User: What surface does this minibinder cover on its target, 7,8-dihydroneopterin aldolase from Bacteroidales?

Target: MQFLELKEMVFHAHHGVMEQERKVGNTYVLDLKIHFDFYKAVNTDNLNDSINYISIYELVKKEMAVPSHLIENIAGRIIRRIQIDFPKIKQIELRLAKKNPPFGGGDIKEVAVFIRK

Starting binder: MSEKFEKYLKFLKNAVKKRVENFKWIIRRLERTGNLTEEKRKKHLKILKRFLRNYVKWGAKEYGVTKEEEKEGYKELQKWLEKALKEFDQ

Predicted complex (target, then binder):
């Protein structure tokens, strides 16, 4: 059970189907667990035997900057890109939440999707 | 006060509530993790104020209020924001 965790990455972005969401924007929080074998890096202290979490963060930041209508679409794009750029990753757990989404008929603290792939 | 303007003010008040909640969450997280700096507080405050200005502009068109009503809505929003921030800083 080995994973690298990037926890509570905060982004301000303009995703959503509503014009209000695209014009005004909203706050998003993303949690990520990446499962891969880094036991070699435990002994070698060599970044090449692990995964640079800064590279993962920059990838996520870039994808979050591209507007989508659905948060599951954003989540899917991020997972696909990580799998392509880091083929040694065995499993990805991603949670993406939109905080306090605009909703005229109700009051929801957040809407979130979770994907394990 | 017109019915349109009353609805516009309700919209703005809810926007302040929601966006201040997000701001508080971000600031408290930074405090808990030992990562809060004056620079980061100012950055997130600027982002909060930008969101609220966008609500004022977009809401004015959506609710069909006059330019004068938009100015009054902005003044009310600033009062609500200042009160919420003062209470949070206590």
């Amino acid at each position: 059970m080995q994973f690298l965790e990037l926890k509570e990455m905060v982004f301000h972005a303009h995703h959503g189907v509503m014009e209000q969401e695209r014009k005004v924007g909203n706050t998003y929080v993303l949690d990520l667990k990446i499962h891969f074998d880094f036991y070699k890096a435990v002994n070698t202290d060599n970044l090449n035997d692990s995964i640079n979490y800064i590279s993962i963060y920059e990838l996520v930041k870039k994808e979050m900057a591209v507007p989508s209508h659905l948060i599951e679409n954003i989540a899917g794009r991020i997972i696909r890109r990580i799998q392509i750029d880091f083929p040694k990753i065995k499993q990805i757990e991603l949670r993406l939440a939109k905080k306090n989404p605009p909703f005229g008929g109700g009051d929801i603290k957040e809407v979130a999707v979770f994907i394990r792939k | 006060m017109s019915e349109k303007f009353e609805k516009y003010l309700k919209f703005l008040k809810n926007a302040v509530k929601k966006r201040v909640e997000n701001f508080k969450w971000i600031i408290r997280r930074l405090e808990r993790t030992g990562n809060l700096t004056e620079e980061k507080r100012k950055k997130h405050l600027k982002i909060l104020k930008r969101f609220l200005r966008n609500y004022v502009k977009w809401g004015a068109k959506e609710y069909g209020v006059t330019k004068e009503e938009e100015k009054e809505g902005y003044k009310e929003l600033q009062k609500w924001l200042e009160k919420a921030l003062k209470e949070f800083d206590q």

Expert: Two binder helices lie across target strands bearing Val10, His12 and Asn26, a helical stretch from Gln20 to Val24, and the loop around Asn100. All structures and effects here come from computational prediction, and none is measured.

User: In the binder's first helix, Lys18 packs and hydrogen-bonds with target Asn100 and forms a salt bridge with Asp107, while binder Arg32 has no steady contact. True or false: p.Lys18Phe with p.Arg32Lys would boost affinity.

Expert: False; predicted affinity goes down, so the starting binder is kept. The mutant cannot be placed reliably on the target. Phenylalanine cannot form the salt bridge, but the two mutations' effects are not separated.

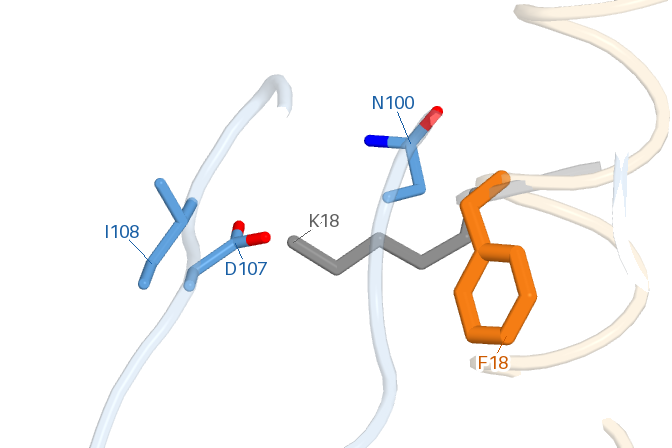
Binder p.Lys18Phe near target Asn100 and Asp107, with the old side chain gray, the new one orange and target residues blue. Only one of the repeated predictions is pictured each time, with dashes for its possible hydrogen bonds; the description keeps to bonds found in a majority of the models.

User: In the same helix, Asn22 hydrogen-bonds to target Asn100, and binder Lys17 has no regular partner. How is the favourability of binding affected by p.Lys17Asn with p.Asn22Ser?

Expert: It is predicted to go down, and the binding arrangement becomes uncertain. Serine may hold Asn100 less well, though either mutation could be responsible.

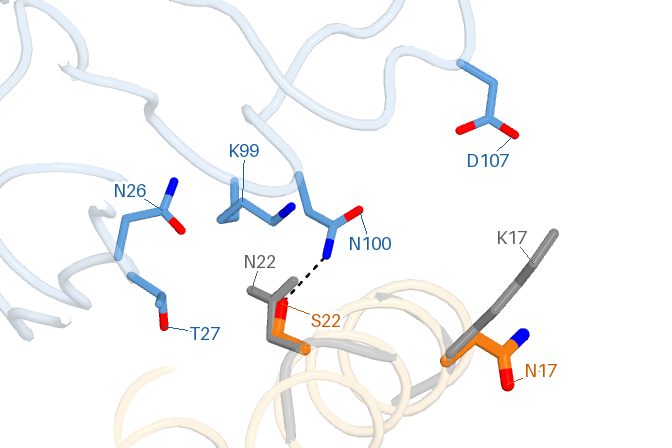
Binder p.Lys17Asn and p.Asn22Ser near target Thr27, Asn100 and Asp107.

User: In the binder's second helix, Phe51 lies against target His12, Gly25 and Asn26, and Trp58 against target Gln20 and Lys23. Should I worry about p.Phe51Arg with p.Trp58Tyr?

Expert: Yes, binding is predicted to worsen, and the starting binder stays. No dependable placement emerges. Putting a charge where a ring was packed could be costly, as could shrinking the other ring.

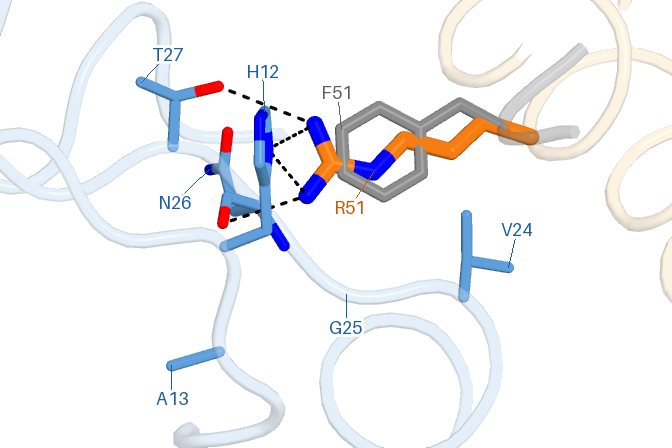
Binder p.Phe51Arg near target His12, Gly25 and Asn26.

User: First-helix Arg19 and Asn22 hydrogen-bond to target Asn26 and Asn100, respectively. Indicate whether p.Arg19Lys with p.Asn22Thr raises, lowers or preserves binding.

Expert: The pair raises predicted binding, and this mutant becomes the current lead. Lys19 bonds to the backbone of target Gly25, while Thr22 keeps the Asn100 bond and rests against target Thr27. Binder Lys18 trades its salt bridge for a bond to the target's Pro101 backbone, and binder His44 and Asn54 gain bonds to target His12 and the Val24 backbone. Threonine's methyl group may add useful packing, but neither mutation can take sole credit.

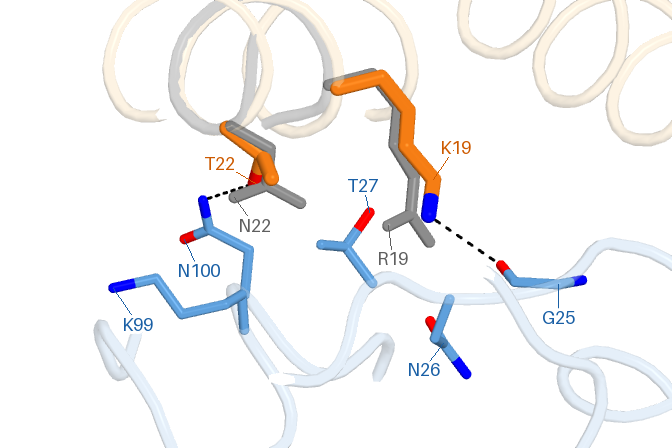
Binder p.Arg19Lys and p.Asn22Thr near target Gly25, Thr27 and Asn100.

User: Binder Lys18 now touches target Asn100 and bonds to the Pro101 backbone. Tell me if p.Lys18Asp compromises binding.

Expert: Yes, predicted binding is severely compromised, with no trustworthy arrangement to inspect. Aspartate is short and negative, so it may both reach the loop poorly and be repelled by target Asp107.

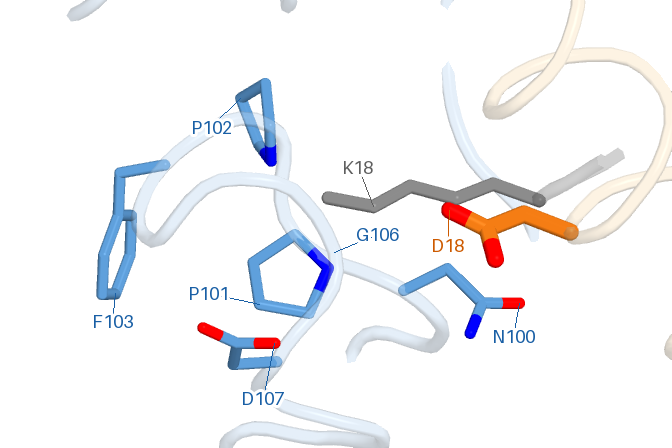
Binder p.Lys18Asp near target Asn100, Pro101 and Asp107.

User: Tyr55, in the binder's second helix, leans on target Val24. What's p.Tyr55Ala likely to do to binding?

Expert: It is expected to enhance it greatly, and the mutant becomes the current lead. Alanine still touches Val24, while binder Phe51 now reaches that valine too and binder Trp58 extends to target Glu19. Removing the bulky ring probably lets the helix settle more snugly.

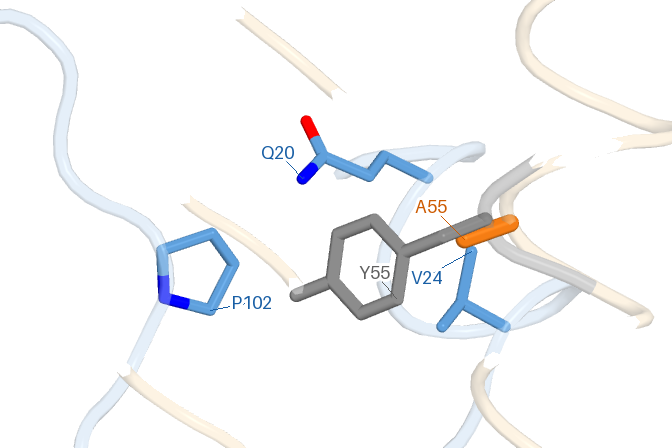
Binder p.Tyr55Ala near target Gln20 and Val24.

User: In the first helix, Glu21 only grazes target Asn100 and Lys109, and binder Ile26 sits against target Val10. True or false: p.Glu21Val with p.Ile26Tyr would boost affinity.

Expert: False; computed affinity falls sharply, and the binder's position is unresolved. Tyrosine may crowd Val10, and valine suits a helix less well than glutamate, but the blame cannot be divided.

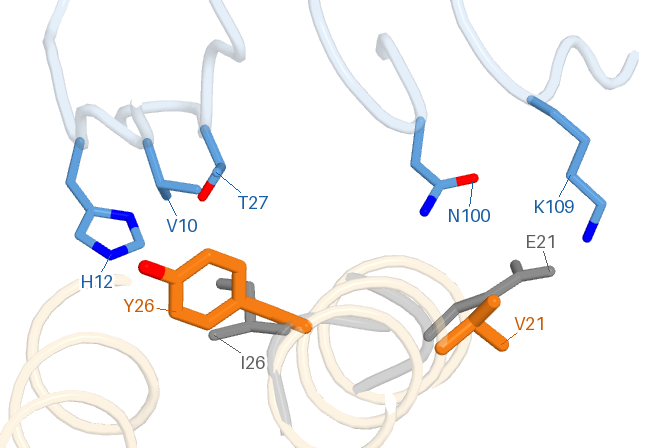
Binder p.Glu21Val and p.Ile26Tyr, overlaid on the current lead's pose, near target Val10, Asn100 and Lys109.

User: Binder Phe11, in the first helix, touches target Gln20, and Ile47, in the second, touches target His12. How do p.Phe11Ile and p.Ile47Lys together affect the favourability of binding?

Expert: It goes far down in the prediction. Lys47 still meets His12, but the binder shifts, bringing its Ile11, Leu12 and Ala15 onto the target loop around Phe103. Binder Ile26 and Arg29 stop packing with target Val10 and Glu8, and binder His44 loses its hydrogen bond. The loop contacts apparently fail to replace the grip on the strands, whichever mutation drives the shift.

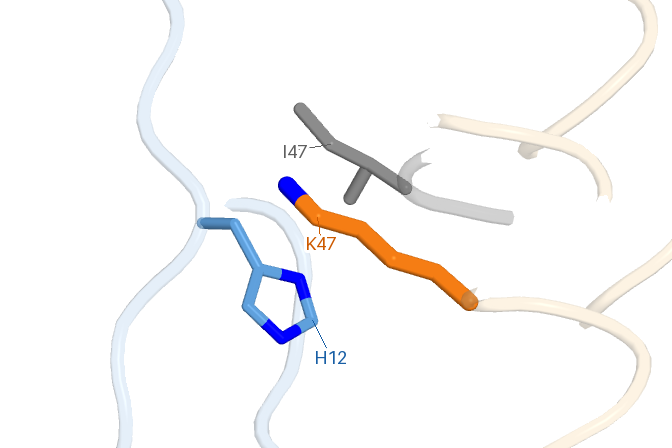
Binder p.Ile47Lys beside target His12.

User: Asn35 lies in a binder loop, with no lasting target contact. I'm worried p.Asn35Lys might wreck binding. Should I be?

Expert: No, it seems to leave predicted binding alone, and the current lead stays. Lys35 finds no partner either, which probably explains the tolerance. Binder Arg29 gains a bond to the target's Glu8 backbone without evident benefit.

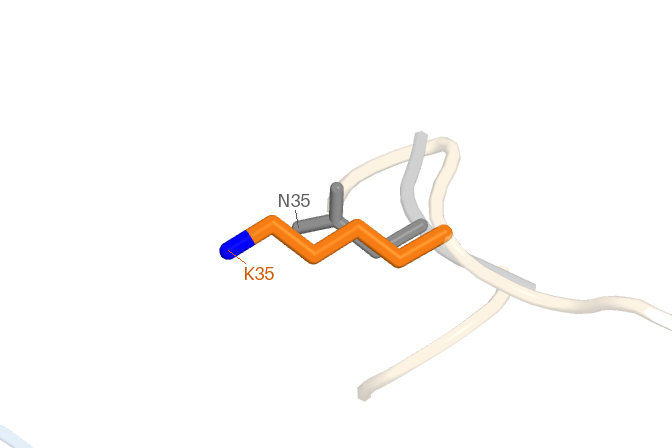
Binder p.Asn35Lys, with no target residue close enough to draw.

User: Binder Trp58 spans target Glu19, Gln20 and Lys23. Indicate whether p.Trp58Asn raises, lowers or preserves binding.

Expert: It lowers modelled binding by a wide margin. Of those partners, asparagine keeps only Lys23. Tryptophan's broad ring probably covers the carbon-rich stems of these polar side chains in a way a small amide cannot.

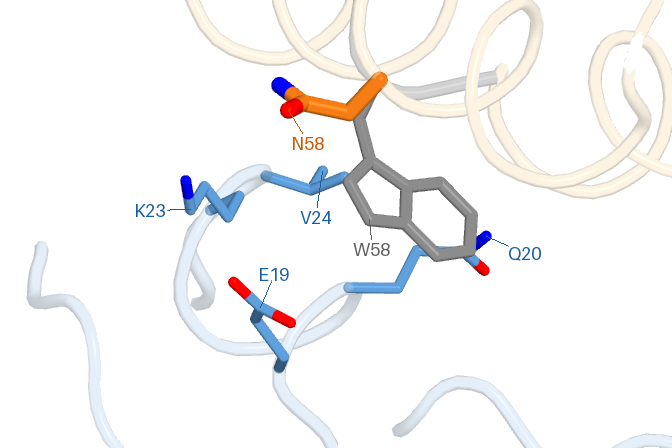
Binder p.Trp58Asn near target Glu19, Gln20 and Lys23.

User: First-helix Arg29 packs and forms a salt bridge with target Glu8, while binder Ala55 touches target Val24. Tell me if p.Arg29Lys with p.Ala55Tyr compromises binding.

Expert: Yes, predicted binding is much weaker. Lys29 rests against target Glu8 and Val10, and binder Arg32 takes over the salt bridge. Tyr55 still touches Val24, but binder Trp58 loses target Glu19. The restored tyrosine is the likelier culprit, since removing it alone helps so much, although Lys29 may contribute.

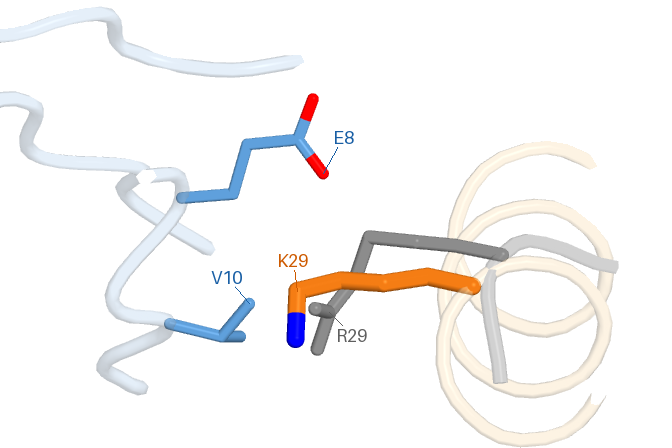
Binder p.Arg29Lys near target Glu8 and Val10.

User: Back to binder Lys18, against target Asn100 and bonded to the Pro101 backbone. What's p.Lys18Arg likely to do?

Expert: Likely nothing; predicted binding is about level, and lysine is kept. Arginine loses the backbone bond but lies along target Asn100 and Pro102, which may compensate.

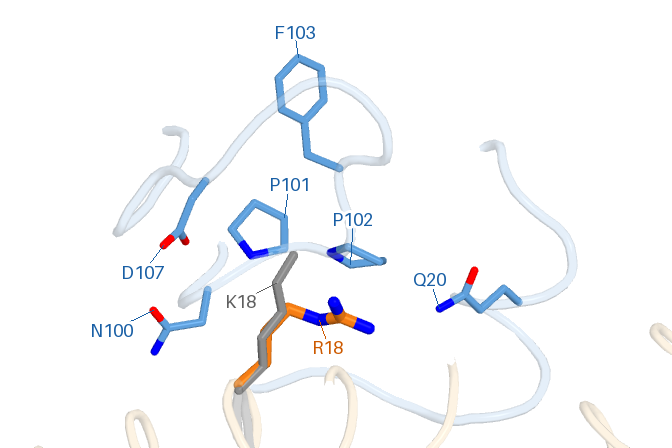
Binder p.Lys18Arg near target Asn100, Pro101 and Pro102.

User: Binder Ala55 sits against target Val24. True or false: p.Ala55Met would boost affinity.

Expert: False; predicted affinity drops steeply, and the mutant has no convincing placement. Together with the tyrosine results, this suggests that there is little room here, even for a flexible side chain.

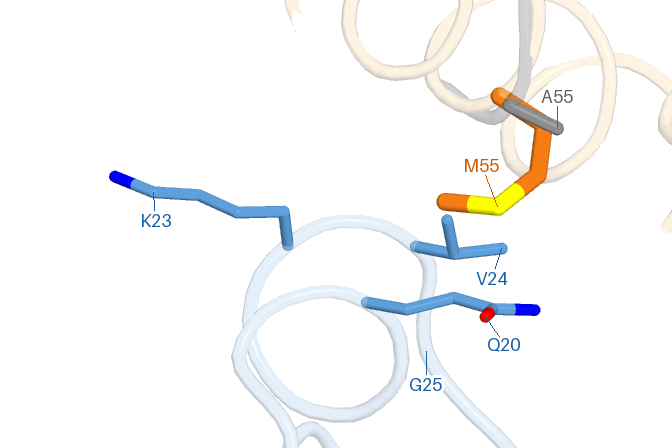
Binder p.Ala55Met, overlaid on the current lead's pose, near target Gln20, Lys23 and Val24.

User: How is the favourability of binding affected by p.Lys18Leu, at the binder position that meets target Asn100 and Pro101?

Expert: It is predicted to be essentially unaffected, so the current lead stands. Leucine gives up the hydrogen bond and nestles against target Asn100 and Pro102. Positive charge therefore looks dispensable, and an aliphatic stretch along the loop may be enough.

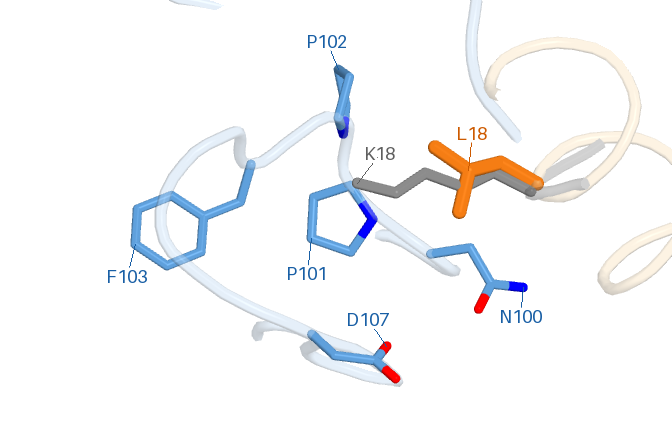
Binder p.Lys18Leu near target Asn100, Pro101 and Pro102.

User: Binder Phe51 sits among target His12, His14, Val24, Gly25 and Asn26. Should I worry about p.Phe51Tyr?

Expert: Yes, binding is predicted to worsen. Tyrosine hydrogen-bonds with target His12, Asn26 and Thr27, but no longer packs with His14 or Val24, and binder His44 loses its bond to His12. Accommodating the hydroxyl probably displaces the ring, costing more than the new bonds return.

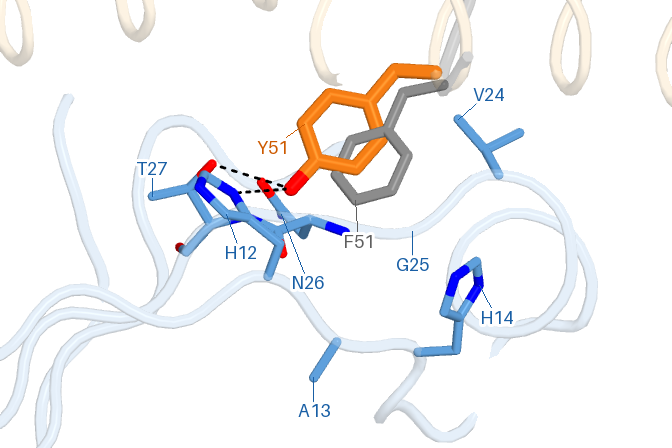
Binder p.Phe51Tyr near target His12, His14, Val24, Asn26 and Thr27.

User: Second-helix Asn54 touches target Val24 and hydrogen-bonds to the backbone of Lys23 and Val24. Indicate whether p.Asn54Asp raises, lowers or preserves binding.

Expert: It lowers computed binding greatly. Aspartate still touches Val24, but the backbone bonds vanish, as do binder Arg29's salt bridge and binder His44's hydrogen bond. Asparagine's amide can donate hydrogen bonds to backbone carbonyls, whereas a carboxylate cannot and probably repels them.

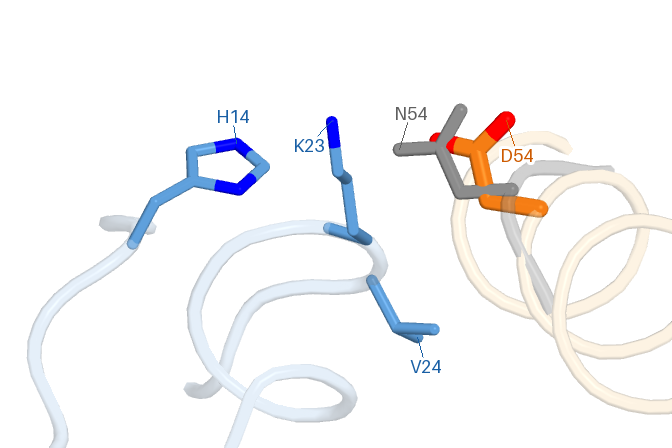
Binder p.Asn54Asp near target His14, Lys23 and Val24.

User: Which design comes out best overall?

Expert: The one carrying p.Arg19Lys, p.Asn22Thr and p.Tyr55Ala. It is predicted to bind far better than the starting binder, and its interface is modelled with confidence.

Final binder: MSEKFEKYLKFLKNAVKKKVETFKWIIRRLERTGNLTEEKRKKHLKILKRFLRNAVKWGAKEYGVTKEEEKEGYKELQKWLEKALKEFDQ

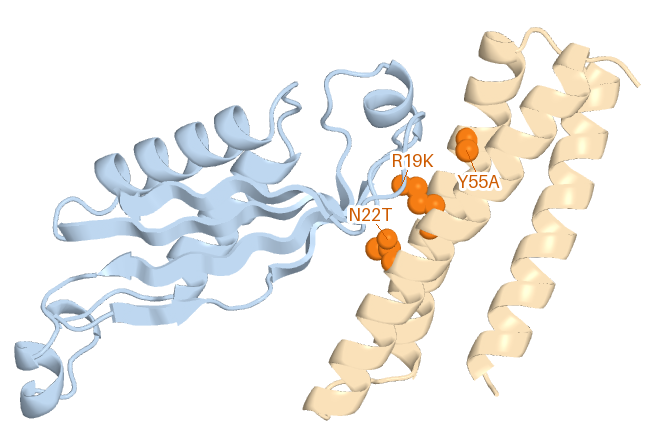
The whole final complex, with the target pale blue, the binder pale orange and side chains that differ from the start as orange spheres.

User: What does this target want from a binder?

Expert: The predictions favour a second helix fitted closely around target Val24. On the binder, that means a small alanine at 55, a phenylalanine ring at 51, a hydrogen-bond donor like asparagine at 54 and a broad tryptophan at 58, with His44 and Ile47 meeting target His12.

On the binder's first helix, they favour Lys19 and Thr22 as a pair, bonding to target Gly25, Asn26 and Asn100. Position 18 accepts lysine, arginine or leucine. Binder Trp25, Ile26 and Arg29 cover the target strands, though their individual worth is not isolated.

The predictions argue against bulk at binder position 55, a hydroxyl on the ring at 51, a small polar residue at 58 and aspartate at 18 or 54. Extra hydrogen bonds do not appear to pay when they disturb the close packing.